A phenylalanine, paired with a second and flanked by cysteines in a loop, marks this site on a DUF3299 domain-containing protein from Cytophagales. The binder is a 76-residue minibinder with three helices. All structures and binding effects here are computed estimates that experiments would have to confirm.

Target sequence: MKKLTVFLFAGFLLLSSMKSVEPDMWALFSKTKFVEKLNDEFGMYFLYPKFPEELIEFEGKIVTVSGFYIPLEMNASNIAVLSKFPMAECFFCGGAGPESIVVGYLKNKPNRTIKTDEIVKVRGKLKLNEKDIDELNFILQDAEIIMD

Starting binder: NDVDDESSVYKLERLRQFLRAFKKVIKRLKEDGSDSVEKVLKLAERYFKRFLRKTGSADVKPEMVELFADFMESVQ

Structure prediction before any mutation:
């Protein structure tokens, strides 16, 4: 009886100490493969993501991404674009792949101007876009910028 | 050989996703009645010109110019 009680208590403590690690979302995004497919509507080849199962398990869950702010808005929108890399090396300007960009749809506009390449954290509900040509592939919905 | 074709598809996809991001921002700003729309349009044009310079004149494809023209029409 006492040995069983001690064993269960020790097991509970080990489980409790494993809680605090947040996933590295850029590492998960980077496992995404992009496949060339003919888009029949446009008669052109597009790159379509094949999301890994490890990433799909996070769809619909609240995640946090830390990255470089890319200033596509001018202080007036609730849309934030984050890059894994600084703007000069990012998907748009450098050789980085499309897995290095995420868009956050913020619940509220930022309360200050965020500078180019400022490192910020965005927390929101992960959505993965495979087929909508009007959206980016990696999306954070109902998101917020986490300030100091 | 096929290496150049693959690079061209990547460059076009890079441009498409870039223009998608701008399109979303501009449409949201219009919905909000913001007077920042013209500033963001000028920013998109500046980035497109930079994209063309980095691509190099020999590697610029008509599809790249067409994509930007379609973007400008779609956000007017």

## Design 1: Y47H

Problem: What does Y47H do in the binder's helix 2?

Solution: The calculation is indifferent, so the starting design stays. Histidine rests against target Met87 as tyrosine does, suggesting that a smaller, more polar ring suffices.

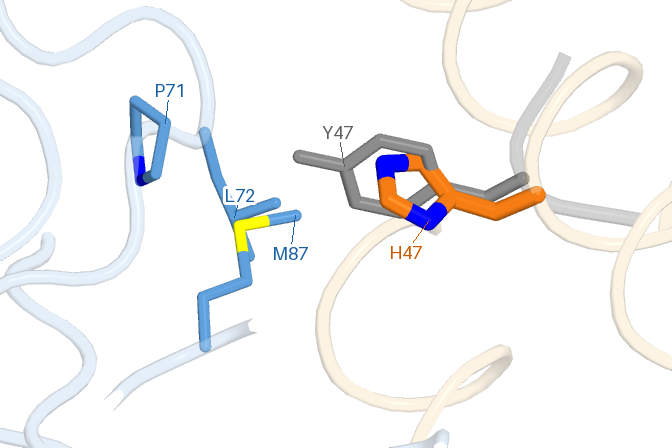
Y47H near target Pro71, Leu72 and Met87, with the old side chain gray, the new orange and the target blue. Throughout, dashed lines are the polar contacts of just the one model drawn; a bond that most other predictions lack is treated as absent in the text.

## Design 2: R20D/V40F

Problem: How does the binder take R20D/V40F, in helices 1 and 2?

Solution: The pair is disfavored by the calculation, and no reliable binding arrangement emerges. Binder Arg20 hydrogen-bonds to the backbone of target Ile133 and lies against Asp134, which might repel an aspartate. Phenylalanine could also crowd the spot where binder Val40 grazes target Leu72.

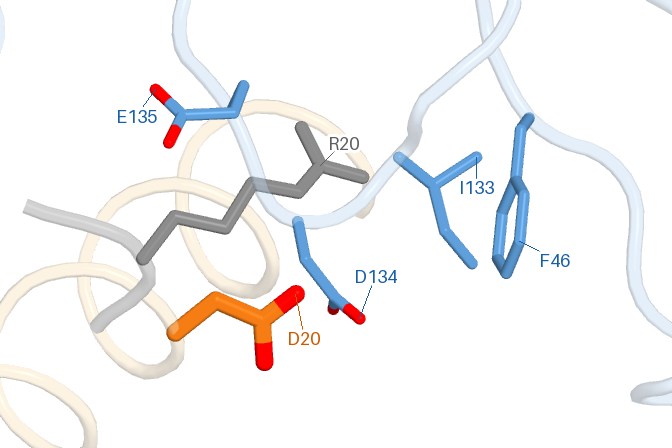
R20D beside target Ile133, Asp134 and Glu135.

## Design 3: R14E/F22S

Problem: What follows from R14E/F22S, both in helix 1?

Solution: The calculation strongly disfavors them and cannot place the binder with confidence. Binder Arg14 lies against target Phe91 and Phe92 and hydrogen-bonds to the Gly94 backbone, while binder Phe22 meets target Leu72. Glutamate cannot donate that bond and serine offers little nonpolar surface, so either may contribute.

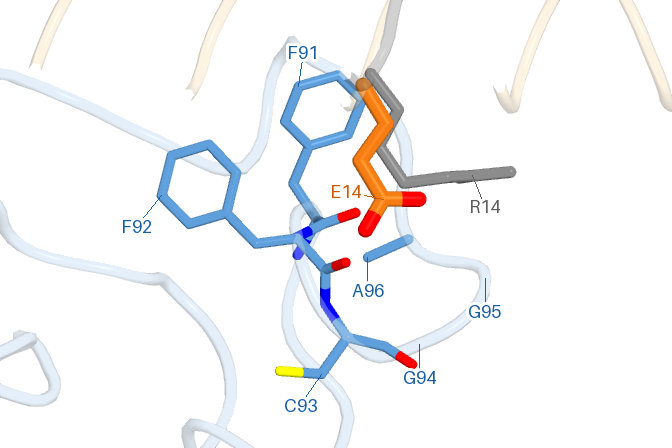
R14E, overlaid on the earlier pose, by the target loop from Phe91 to Ala96.

## Design 4: V25T/Y47L

Problem: How do threonine and leucine fare in V25T/Y47L?

Solution: They are strongly disfavored, with no dependable modelled complex. Threonine adds a hydroxyl where binder Val25 nestles against target Leu72, Glu73 and Ile79, and leucine replaces the ring beside target Met87. Their effects cannot be separated.

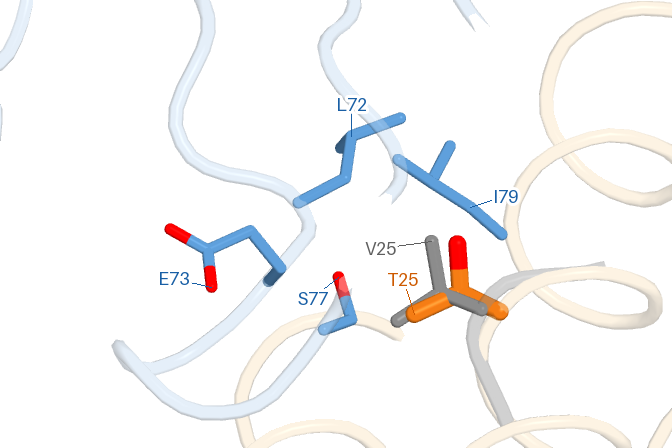
V25T, overlaid on the earlier pose, near target Leu72, Glu73 and Ile79.

## Design 5: A21G/R28K/K39E

Problem: What comes of A21G/R28K/K39E, across helices 1 and 2?

Solution: The calculation disfavors the set. Gly21 loses alanine's light contact with target Leu72, Val81 and Leu136, and may loosen the helix. Lys28 still brushes target Asn78 but no longer Ile79, while Glu39, like lysine, touches Met74. Binder Arg14 also loses its hydrogen bond to target Gly94.

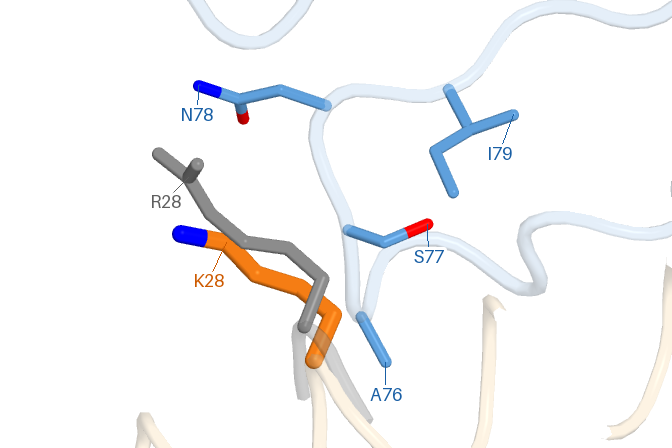
R28K near target Asn78 and Ile79.

## Design 6: F18A/K24N/R28L

Problem: Where does F18A/K24N/R28L, all in helix 1, leave the binder?

Solution: This design is strongly disfavored, and its placement is uncertain. Alanine removes the ring that meets target Phe92, and asparagine cannot keep Lys24's salt bridge with target Glu135. Both are plausible costs, whereas binder Arg28 only skims target Asn78 and Ile79.

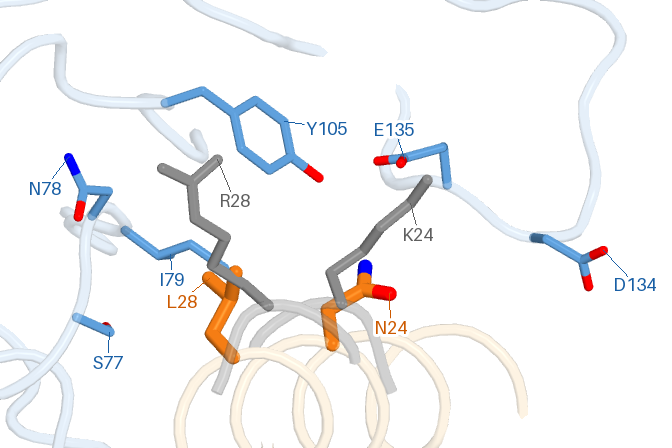
K24N/R28L near target Asn78, Ile79 and Glu135.

## Design 7: E63K

Problem: What does the charge reversal E63K do in helix 3?

Solution: It is favored by the calculation and becomes the best design so far. Glu63 touches target Met44, yet lysine finds no lasting partner. Elsewhere, binder Ala21 and Phe51 gain target Phe92 and Gly94, and binder Gln17 trades Leu136 for Pro98. The benefit may be indirect, since local contacts do not explain it.

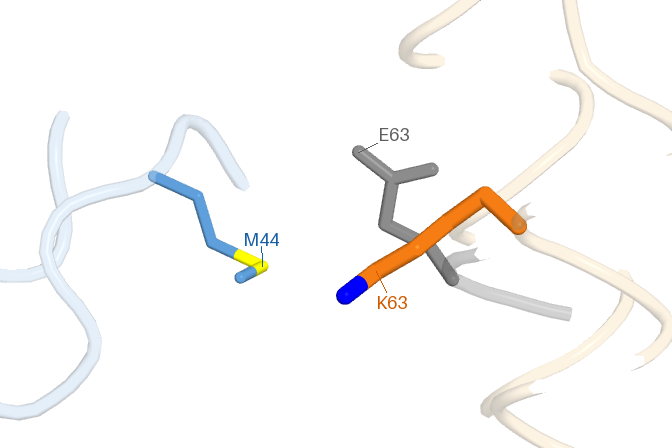
E63K beside target Met44.

## Design 8: Y47N/F51I

Problem: With Lys63 in place, what is the effect of Y47N/F51I in helix 2?

Solution: The calculation disfavors it. In the best design so far, Tyr47 covers target Leu72, Met87, Phe92 and Cys93, and Phe51 meets Cys93 and Gly94. Asparagine only grazes Met87 and Cys93, and isoleucine Phe92, so losing both rings probably leaves this patch poorly covered.

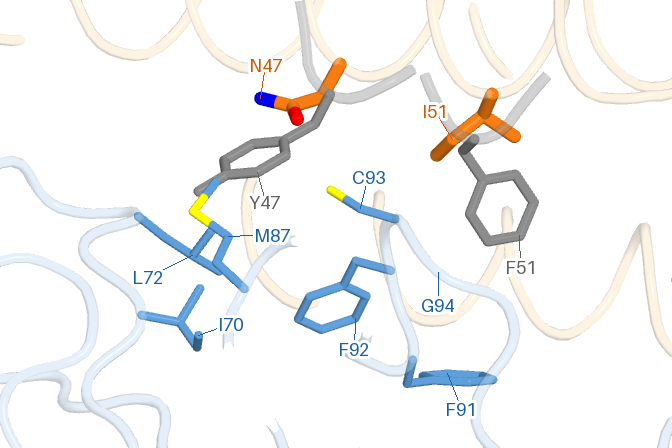
Y47N/F51I near target Met87, Phe92, Cys93 and Gly94.

## Design 9: F18L/R20K/L43M

Problem: How does F18L/R20K/L43M, in helices 1 and 2, compare?

Solution: Favored by the calculation, all three are carried forward. Leu18 keeps target Phe92 and adds Leu72. Lys20 keeps the backbone hydrogen bond to target Ile133 and adds one to Glu135, while Met43 holds Leu72 and exchanges Met74 for Glu73. Binder Glu13, Arg14 and Arg16 also gain bonds to the target backbone, though Ser7 and Gln17 lose hydrogen bonds. Similar chemistry in new shapes may fit better, but no single substitution can be credited.

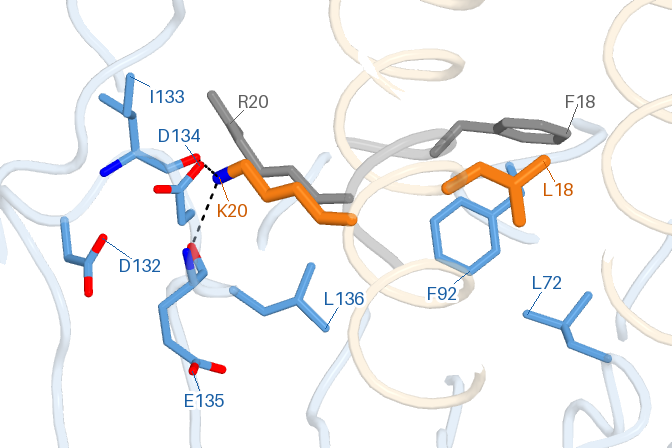
R20K/F18L near target Leu72, Phe92, Ile133 and Glu135.

## Design 10: R14A/D70F

Problem: What happens with R14A/D70F, in helices 1 and 3?

Solution: The calculation shows no preference, and neither is kept. Alanine still touches target Phe91 but gives up arginine's backbone hydrogen bonds to Phe91, Gly94 and Ala96. Phe70, like aspartate, meets target Phe42. Either those bonds are dispensable, or gains such as binder Gln17 bonding to target Asn137 offset them.

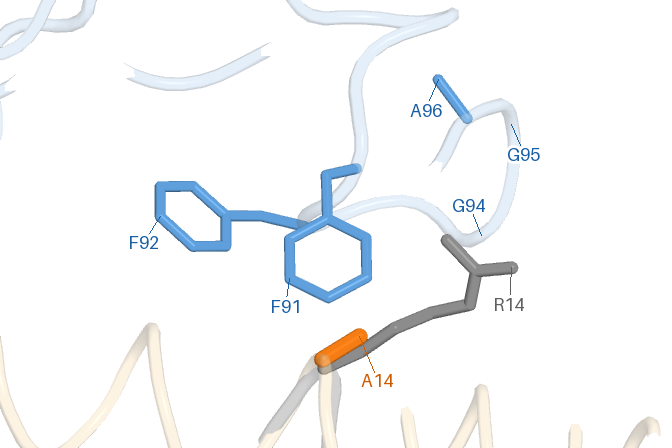
R14A by target Phe91, Gly94 and Ala96.

## Design 11: D2R/Y47H

Problem: What about D2R/Y47H, in the N-terminal loop and helix 2?

Solution: The pair is favored, giving a new best design so far. Neither residue at position 2 holds on to the target, and His47 only brushes Met87, where tyrosine meets both Met87 and Leu72. Contacts do not account for the gain. Y47H alone is neutral in Design 1, which hints at Arg2, but the background differs.

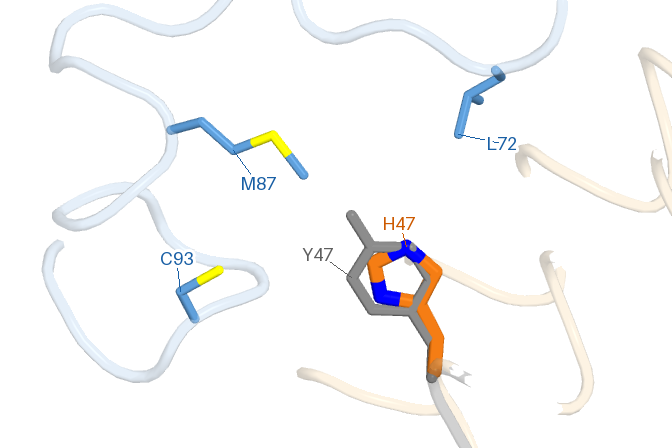
Y47H near target Leu72, Met87 and Cys93.

## Design 12: F22L

Problem: Does F22L in helix 1 change the prediction?

Solution: The outcome is about level, so Phe22 stays. Both side chains sit against target Leu72, suggesting that nonpolar bulk serves here without a ring.

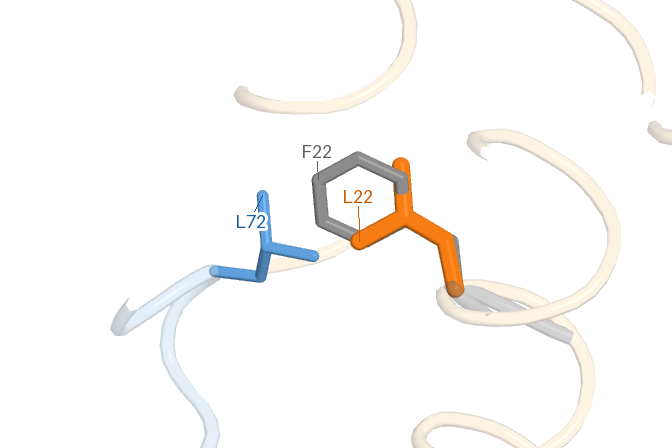
F22L against target Leu72.

## Design 13: V25A

Problem: What does shortening a helix 1 side chain with V25A do?

Solution: The calculation treats it as neutral, and Val25 remains. Alanine trades target Leu72 and Ile79 for Glu73, while binder Arg50 gains a hydrogen bond to the target's Phe92 backbone. Valine's full size appears unnecessary.

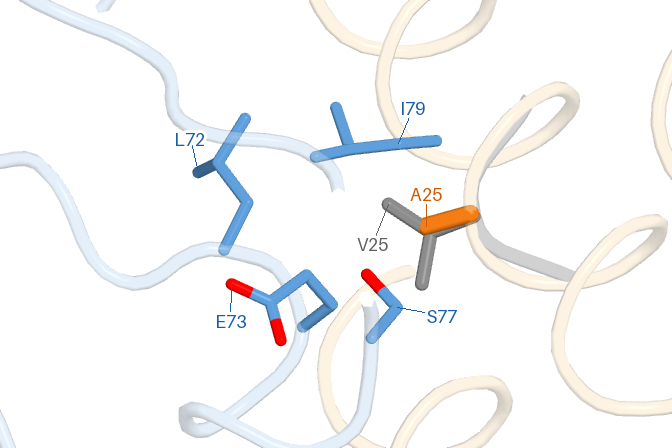
V25A near target Leu72, Glu73 and Ile79.

## Design 14: R14T/K54I

Problem: How do the branched side chains of R14T/K54I fare?

Solution: They are strongly disfavored by the calculation. Thr14 touches target Phe92 and Gly97, without arginine's bonds to Phe91 and Ala96, and Ile54 loses lysine's faint contact with Cys93. Binder Val9 leaves target Glu36 and Tyr45, and binder Glu13 loses its bond to Leu47. Since Design 10 tolerates alanine at 14, this wider shift may matter more than losing arginine.

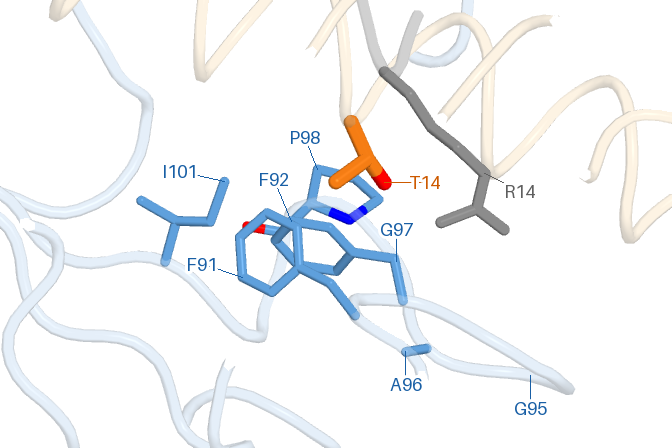
R14T near target Phe91, Phe92, Ala96 and Gly97.

## Design 15: V40S/E66Q

Problem: What results from V40S/E66Q, in helices 2 and 3?

Solution: The calculation favors the pair, and both are adopted. Val40 merely skims target Leu72 and Glu73, whereas serine hydrogen-bonds to the Leu72 backbone. Gln66 keeps glutamate's contact with target Met44, and binder Arg14 regains its bond to Gly94. Serine's hydroxyl is a plausible contributor, though it is not tested alone.

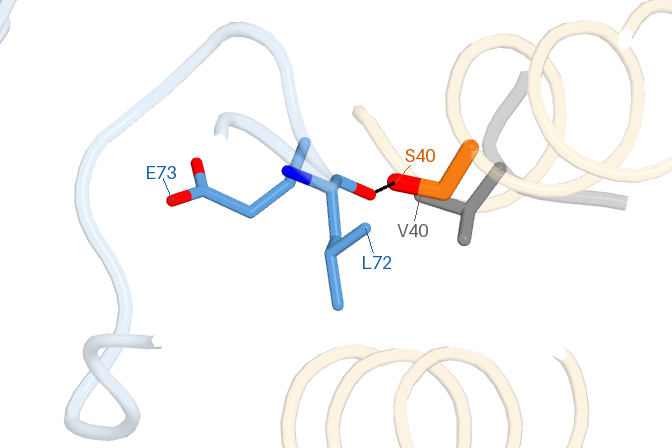
V40S beside target Leu72 and Glu73.

## Design 16: Y10M/R50E

Problem: How does Y10M/R50E, in helices 1 and 2, turn out?

Solution: It is disfavored and not retained. Met10 keeps tyrosine's contact with target Leu47 and adds Phe91, but Glu50 loses arginine's contact with Cys93, and binder Glu13 parts from target Phe46. These losses, or the added negative charge, may outweigh the new contact.

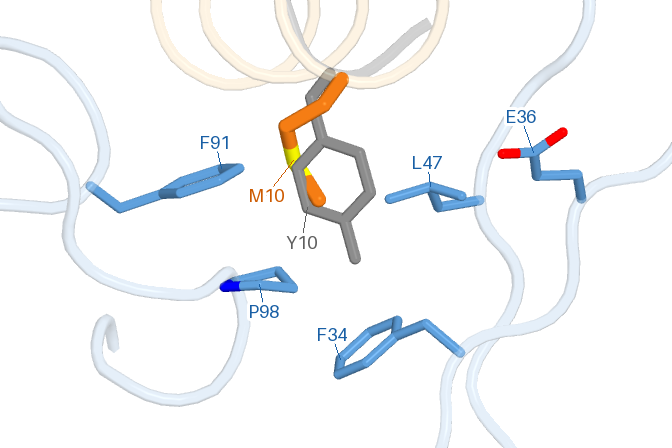
Y10M near target Leu47 and Phe91.

## What the target wants

Design 15 is the best overall, carrying D2R/F18L/R20K/V40S/L43M/Y47H/E63K/E66Q. The calculation strongly favors it over the start and models its interface with confidence.

Final binder: NRVDDESSVYKLERLRQLLKAFKKVIKRLKEDGSDSVEKSLKMAERHFKRFLRKTGSADVKPKMVQLFADFMESVQ

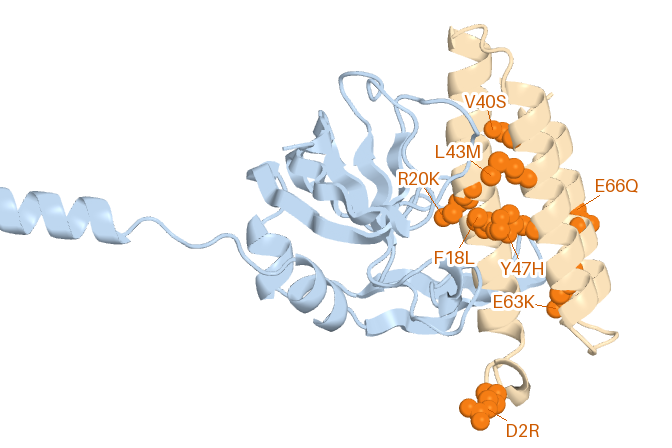
The final complex, with the target pale blue, the binder pale orange and the substituted side chains as orange spheres.

The predictions favor a helix 1 that lays nonpolar side chains along the target: Val9 and Tyr10 on Leu47, Leu18 on Phe92, and phenylalanine or leucine at 22 with valine or alanine at 25 near Leu72 and Glu73. Binder Lys20 and Lys24 supply positive charge beside target Asp134 and Glu135. Binder Arg14 bonds to the backbone of the Phe91 loop, although alanine is tolerated alongside D70F.

In helix 2, the favored designs have a small hydroxyl at 40 and methionine at 43 by target Leu72, a ring at 47 by Met87, and arginine at 50 by Cys93. Helix 3 meets target Met44, with lysine favored over glutamate at 63.

The predictions argue against acids at binder positions 14, 20, 39 and 50, against removing the rings at 47 and 51, and against stripping nonpolar bulk from 18 or 22. Each of these cautions comes from combined substitutions, so its individual weight is uncertain.